# Nanobody substitutions against an archaeal winged helix-turn-helix protein

The target is a winged helix-turn-helix protein from Archaea, possibly one domain of a longer chain. Its binding site is mostly helical, with a few loop residues.

Target sequence: MHDYSDEELKAHMLYKLARKNRWGGKHTELINVRSALPKEQRHHAERLAKELADAGFLTWLKKTGQIHVSLQSGRRQEIVGFVEKYLGKQYW

Starting nanobody (VHH) sequence: QVQLVESGGGLVRPGGSLRLSCAASGSLSDFVLVGWYRQAPGKQRELVARITVGGTTDYADSVKGRFTISRDNAKNAVYLQMNSLKPEDTAVYYCNAFEFTRTIKNYWGQGTQVTVSS

Backbone model:
Amino acid sequence: MHDYSDEELKAHMLYKLARKNRWGGKHTELINVRSALPKEQRHHAERLAKELADAGFLTWLKKTGQIHVSLQSGRRQEIVGFVEKYLGKQYW
Amino acid sequence: QVQLVESGGGLVRPGGSLRLSCAASGSLSDFVLVGWYRQAPGKQRELVARITVGGTTDYADSVKGRFTISRDNAKNAVYLQMNSLKPEDTAVYYCNAFEFTRTIKNYWGQGTQVTVSS
Repeated sequence: MHDYSDEELKAHMLYKLARKNRWGGKHTELINVRSALPKEQRHHAERLAKELADAGFLTWLKKTGQIHVSLQSGRRQEIVGFVEKYLGKQYW
Repeated sequence: QVQLVESGGGLVRPGGSLRLSCAASGSLSDFVLVGWYRQAPGKQRELVARITVGGTTDYADSVKGRFTISRDNAKNAVYLQMNSLKPEDTAVYYCNAFEFTRTIKNYWGQGTQVTVSS
């Protein structure tokens, strides 16, 4: 079991959204992002997504009782830098 | 808390070169993104070049191929090499560092003047 920090968990969530090309209006359900986290840490997903949305990195849309998220298009390089800081260089 | 100090600005003829430097009082590895912006009189501040902690770069279209951003984490500095300068590059150039952990923090230098004139 690996116990990732909040920042490492956020980086995994952002990276998954980027890999799935979920920018701007291309929303996905939060449940699909939650799987980017280790099983033991998945219960943090909503709190972490809310923190990322409050910081301006995610859009936040509640639709039919489900939370939908996407990456803020205007924050691409900030998001890339965050992921690189905590997960290392990635192929973008 | 973090101070950014620019240097290397000045007056240069069209076609010339300048190298801007930005020294930081804190560790550059703490910033997810560092870069250069510029503001000409009567215009909005605009992006020139940015570099991530991992070395990924982003340039304004107007400077691509002429300007190169780099960072040296050991010297705790970021650089902008400016080649083939044009009068439209005349502006105050600002160093910017972007930090995100639990809150967003932006740090700006005081600016350095670049003037490209005959």

Numbering is sequential along each chain rather than following an antibody scheme. All structures and binding outcomes are computed, not measured. Each design alters one binder residue in the working design, the best so far.

## 1. p.Asp30Gly

Binder Asp30, in CDR1, hydrogen-bonds through its backbone to target Lys85. The predicted effect of p.Asp30Gly is unfavorable for binding, and the substitution is dropped. No reliable pose emerges. Glycine could make the same bond, so the contacts do not explain this result.

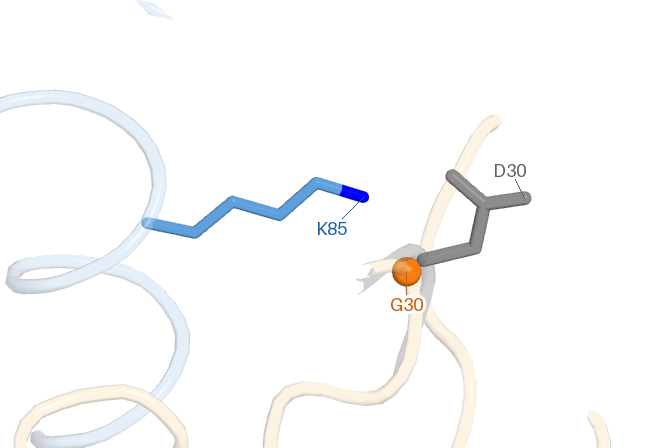
Close-up of p.Asp30Gly with target Lys85, showing the old side chain in gray, the new in orange and target residues in blue. Each close-up shows one of several predicted models, with close polar atoms joined by dashes; only those that persist from model to model count as bonds in the text.

## 2. p.Thr52Ile

Binder Thr52, in CDR2, rests against target Gly81 and hydrogen-bonds to Glu84. With p.Thr52Ile introduced, predicted affinity falls, so threonine stays. The variant cannot be placed confidently. Isoleucine is larger and lacks a hydroxyl, probably leaving the carboxylate short of a partner.

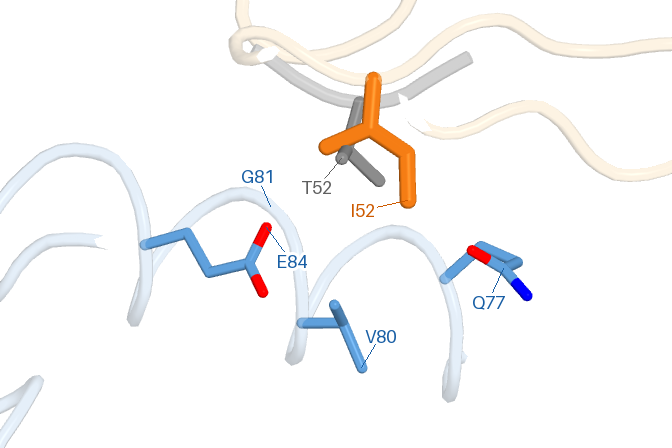
Position 52 in p.Thr52Ile, with target Gln77, Val80, Gly81 and Glu84.

## 3. p.Arg50Gly

Binder Arg50, in CDR2, contacts target Gln77 and forms a salt bridge with Glu78. If p.Arg50Gly goes ahead, the working design is expected to be outperformed, so the substitution is adopted. Gly50 makes a backbone hydrogen bond to Gln77. Removing the long side chain may let the helix settle closer, outweighing the lost salt bridge.

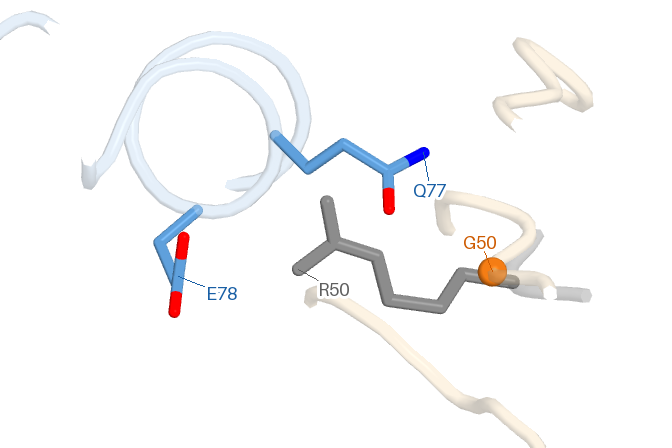
The p.Arg50Gly substitution beside target Gln77 and Glu78.

## 4. p.Phe100Leu

Binder Phe100, in CDR3, lies against a hydrophobic patch of target Leu52, Ala55, Phe57 and Phe82. Following p.Phe100Leu, the complex shows impaired predicted binding, and phenylalanine is retained. Leu100 reaches only Phe57 and Phe82, suggesting that it covers the patch less well than an aromatic ring.

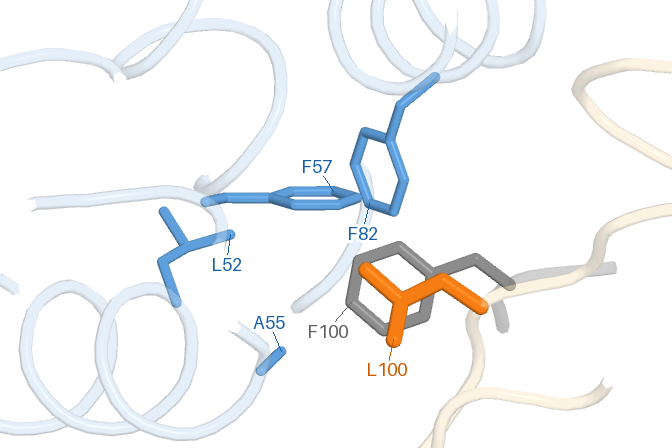
Close-up of p.Phe100Leu with target Leu52, Ala55, Phe57 and Phe82.

## 5. p.Gly54Pro

The backbone of binder Gly54, in CDR2, hydrogen-bonds to target Glu84 and Lys89. When p.Gly54Pro is introduced, modelled binding improves, and the substitution is carried forward. Pro54 packs against both residues instead, and may stiffen the loop.

Nearby, binder Leu47 gains a contact and Asp58 a hydrogen bond with target Gln77. Binder Val32, Val53 and Thr56 lose contact with target Lys85, Glu84 and Val80, respectively.

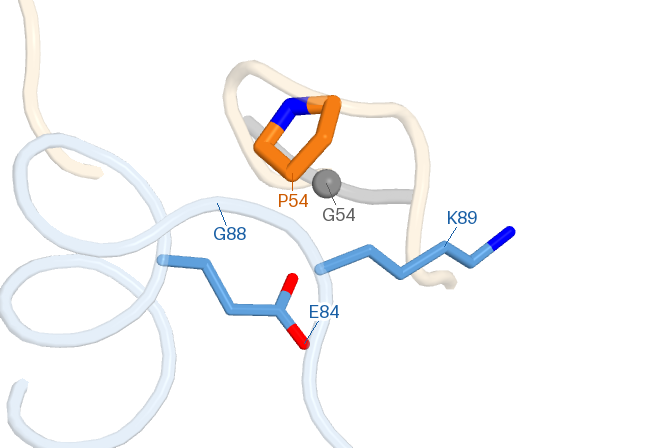
The p.Gly54Pro substitution with target Glu84, Gly88 and Lys89.

## 6. p.Thr56Glu

Binder Thr56, in CDR2, touches and hydrogen-bonds to target Glu84. As a variant of the working design, p.Thr56Glu is a far weaker predicted binder and is discarded. Its pose is uncertain. Replacing the hydroxyl with a carboxylate probably removes the bond and repels Glu84.

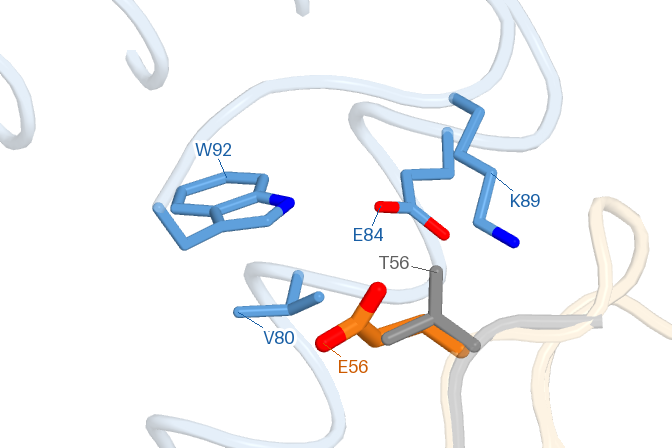
The p.Thr56Glu variant overlaid on the earlier pose, with target Val80, Glu84, Lys89 and Trp92.

## 7. p.Val32Ile

Binder Val32, in CDR1, sits against target Gly81 and Phe82. The computed effect of p.Val32Ile is roughly neutral for binding, so valine remains. Ile32 keeps both contacts and adds Glu78 and Lys85. The extra carbon apparently fits, but brushing these charged residues earns little.

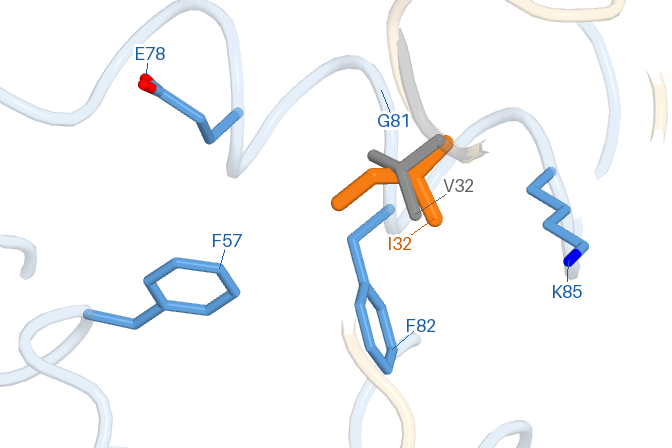
Position 32 in p.Val32Ile, with target Phe57, Glu78, Gly81, Phe82 and Lys85.

## 8. p.Phe98His

Binder Phe98, in CDR3, contacts target Phe57 and Glu78. With p.Phe98His introduced, predicted affinity falls sharply, and the substitution is rejected. His98 touches only Glu78, while binder Ile104 picks up Phe57. The smaller, more polar ring is probably a poor partner for that hydrophobic residue.

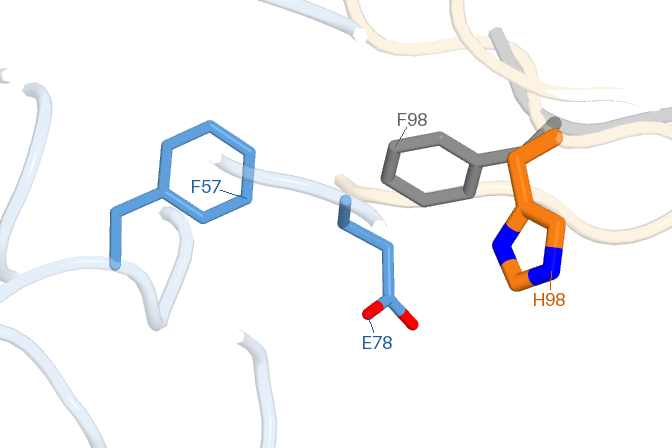
Close-up of p.Phe98His with target Phe57 and Glu78.

## 9. p.Val32Trp

Binder Val32 still faces target Gly81 and Phe82. If p.Val32Trp goes ahead, the working design is expected to remain much the better binder, so it stands. No dependable pose is found. A space that accepts isoleucine is probably too tight for an indole.

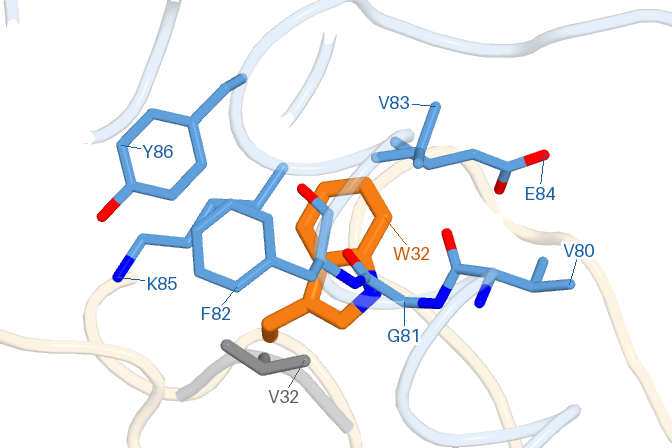
The p.Val32Trp variant overlaid on the earlier pose, with target Val80 through Tyr86.

## 10. p.Thr56Pro

Binder Thr56 supplies a hydrogen bond and a close contact to target Glu84. Following p.Thr56Pro, the complex shows severely impaired predicted binding, and threonine is kept. The binder's placement is unreliable. Proline has neither a hydroxyl nor a backbone NH to donate, and may distort the loop.

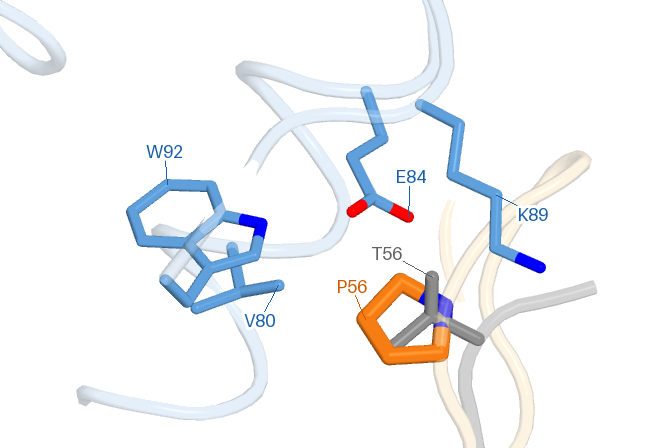
The p.Thr56Pro variant on the earlier pose, with target Val80, Glu84, Lys89 and Trp92.

## 11. p.Thr56Tyr

Binder Thr56 remains paired with target Glu84. When p.Thr56Tyr is introduced, modelled binding declines steeply, and the working design is unchanged. No convincing pose results. Tyrosine has a hydroxyl, but its bulky ring probably holds it too far out to serve Glu84.

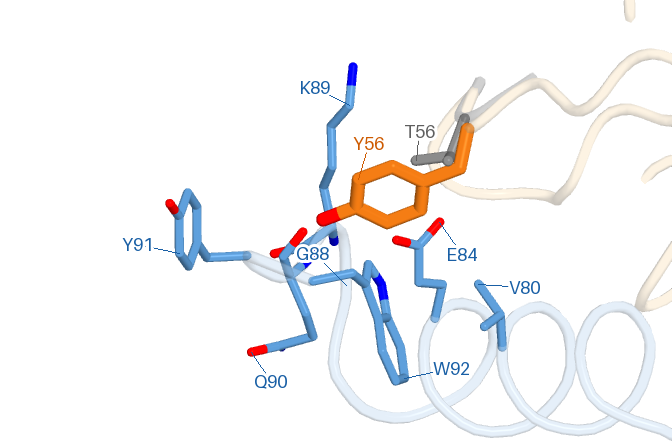
The p.Thr56Tyr variant on the earlier pose, with target Val80, Glu84 and Gly88 through Trp92.

## 12. p.Phe100Tyr

Binder Phe100 covers target Leu52, Ala55, Phe57 and Phe82. As a variant of the working design, p.Phe100Tyr is a stronger predicted binder and replaces it. Tyr100 loses Leu52, keeps the other contacts and hydrogen-bonds to target Lys10. The gain likely comes from adding a polar anchor while preserving aromatic packing.

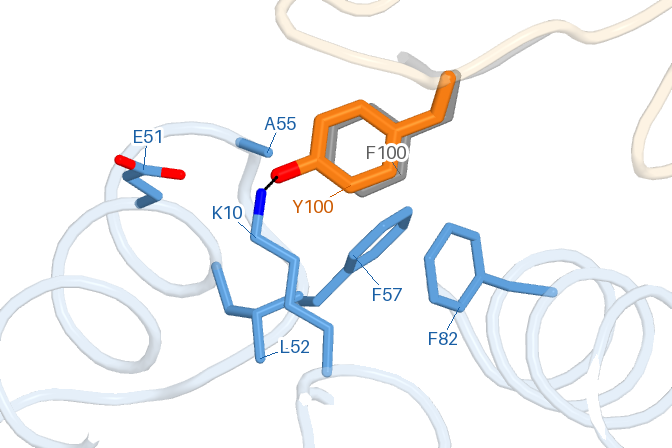
The p.Phe100Tyr substitution with target Lys10, Glu51, Leu52, Ala55, Phe57 and Phe82.

## 13. p.Thr56Ser

Binder Thr56 both packs against and hydrogen-bonds to target Glu84. The predicted effect of p.Thr56Ser is about neutral for binding, and threonine stays. Ser56 keeps the bond without the packing. Alongside the glutamate, proline and tyrosine results, this suggests that a hydroxyl on a short side chain matters more than the methyl group.

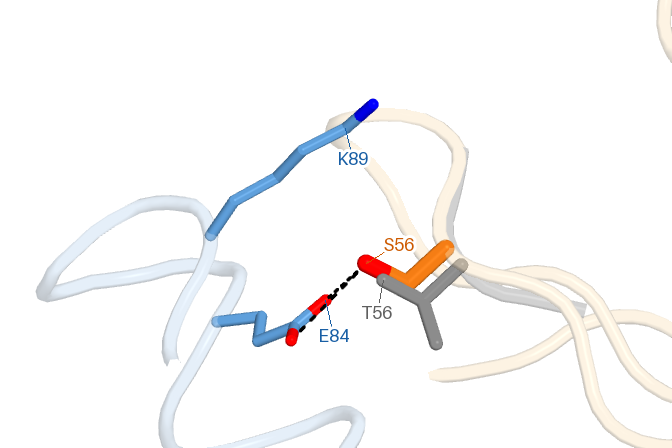
Close-up of p.Thr56Ser with target Glu84 and Lys89.

## 14. p.Asp58Leu

Binder Asp58, in CDR2, now only grazes target Gln77. With p.Asp58Leu introduced, computed affinity rises, and the substitution joins the working design. Leu58 lies against Gln77 and Val80, apparently trading an underused charge for useful nonpolar contact.

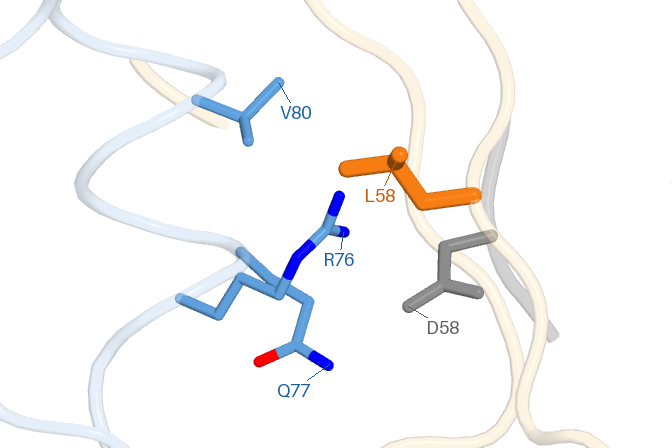
Position 58 in p.Asp58Leu, with target Arg76, Gln77 and Val80.

## 15. p.Tyr100Pro

Binder Tyr100 hydrogen-bonds to target Lys10 and contacts Ala55, Phe57 and Phe82. If p.Tyr100Pro goes ahead, the working design is expected to remain by far the better binder, so tyrosine is retained. Pro100 touches only Phe82, and binder Glu99 loses its salt bridge with target Lys85. Binder Val32 gains target Lys85, and binder Ile104 gains target Phe57 and Arg75, but these contacts apparently cannot offset the losses.

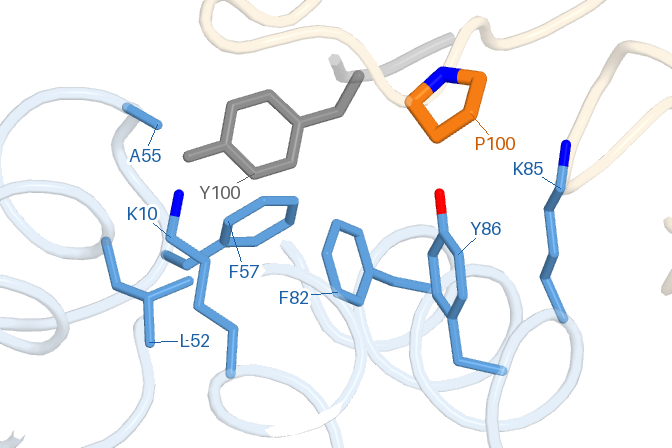
The p.Tyr100Pro substitution with target Lys10, Leu52, Ala55, Phe57, Phe82, Lys85 and Tyr86.

## 16. p.Leu33Asn

Binder Leu33, in CDR1, rests on target Gln77. Following p.Leu33Asn, the complex shows greatly impaired predicted binding, and leucine stays. The pose is unresolved. One lost contact hardly explains so large an effect, though leucine may also support neighboring binder loops.

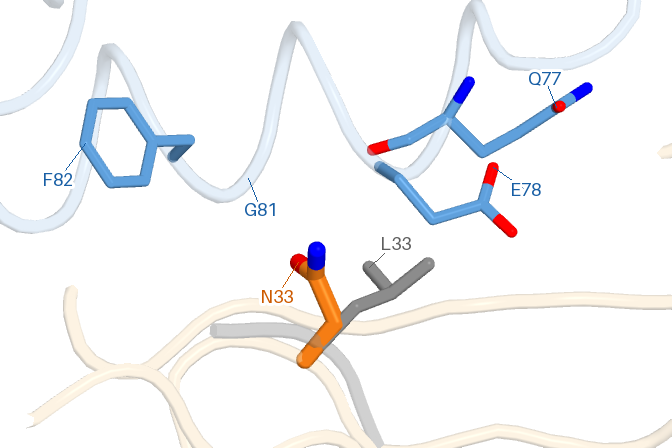
The p.Leu33Asn variant overlaid on the earlier pose, with target Gln77, Glu78, Gly81 and Phe82.

## Final design and target preferences

Design 14 is the best overall, combining p.Arg50Gly, p.Gly54Pro, p.Asp58Leu and p.Phe100Tyr. It has a confidently modelled interface and is predicted to bind far better than the starting nanobody.

Final sequence: QVQLVESGGGLVRPGGSLRLSCAASGSLSDFVLVGWYRQAPGKQRELVAGITVPGTTLYADSVKGRFTISRDNAKNAVYLQMNSLKPEDTAVYYCNAFEYTRTIKNYWGQGTQVTVSS

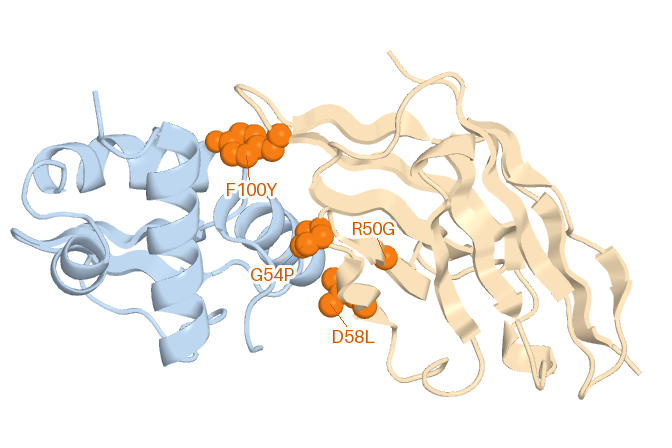
The final complex, with the target pale blue, the binder pale orange and side chains differing from the start as orange spheres.

Against the target's hydrophobic patch of Ala55, Phe57 and Phe82, the predictions favor aromatic binder residues: phenylalanine at 98, and tyrosine at 100, where it also reaches target Lys10. Around target Glu84, they favor short hydroxyl side chains, threonine at 52 and threonine or serine at 56, with proline at 54. Along target Gln77 to Phe82, they favor valine or isoleucine at 32, leucine at 33 and 58, and glycine over arginine at 50. Binder Asp30 and Glu99 engage target Lys85, although Glu99 is untested.

The predictions argue against glycine at binder position 30, tryptophan at 32, asparagine at 33 and isoleucine at 52. They also disfavor an acidic, bulky or proline residue at 56, histidine at 98, and loss of the aromatic ring at 100.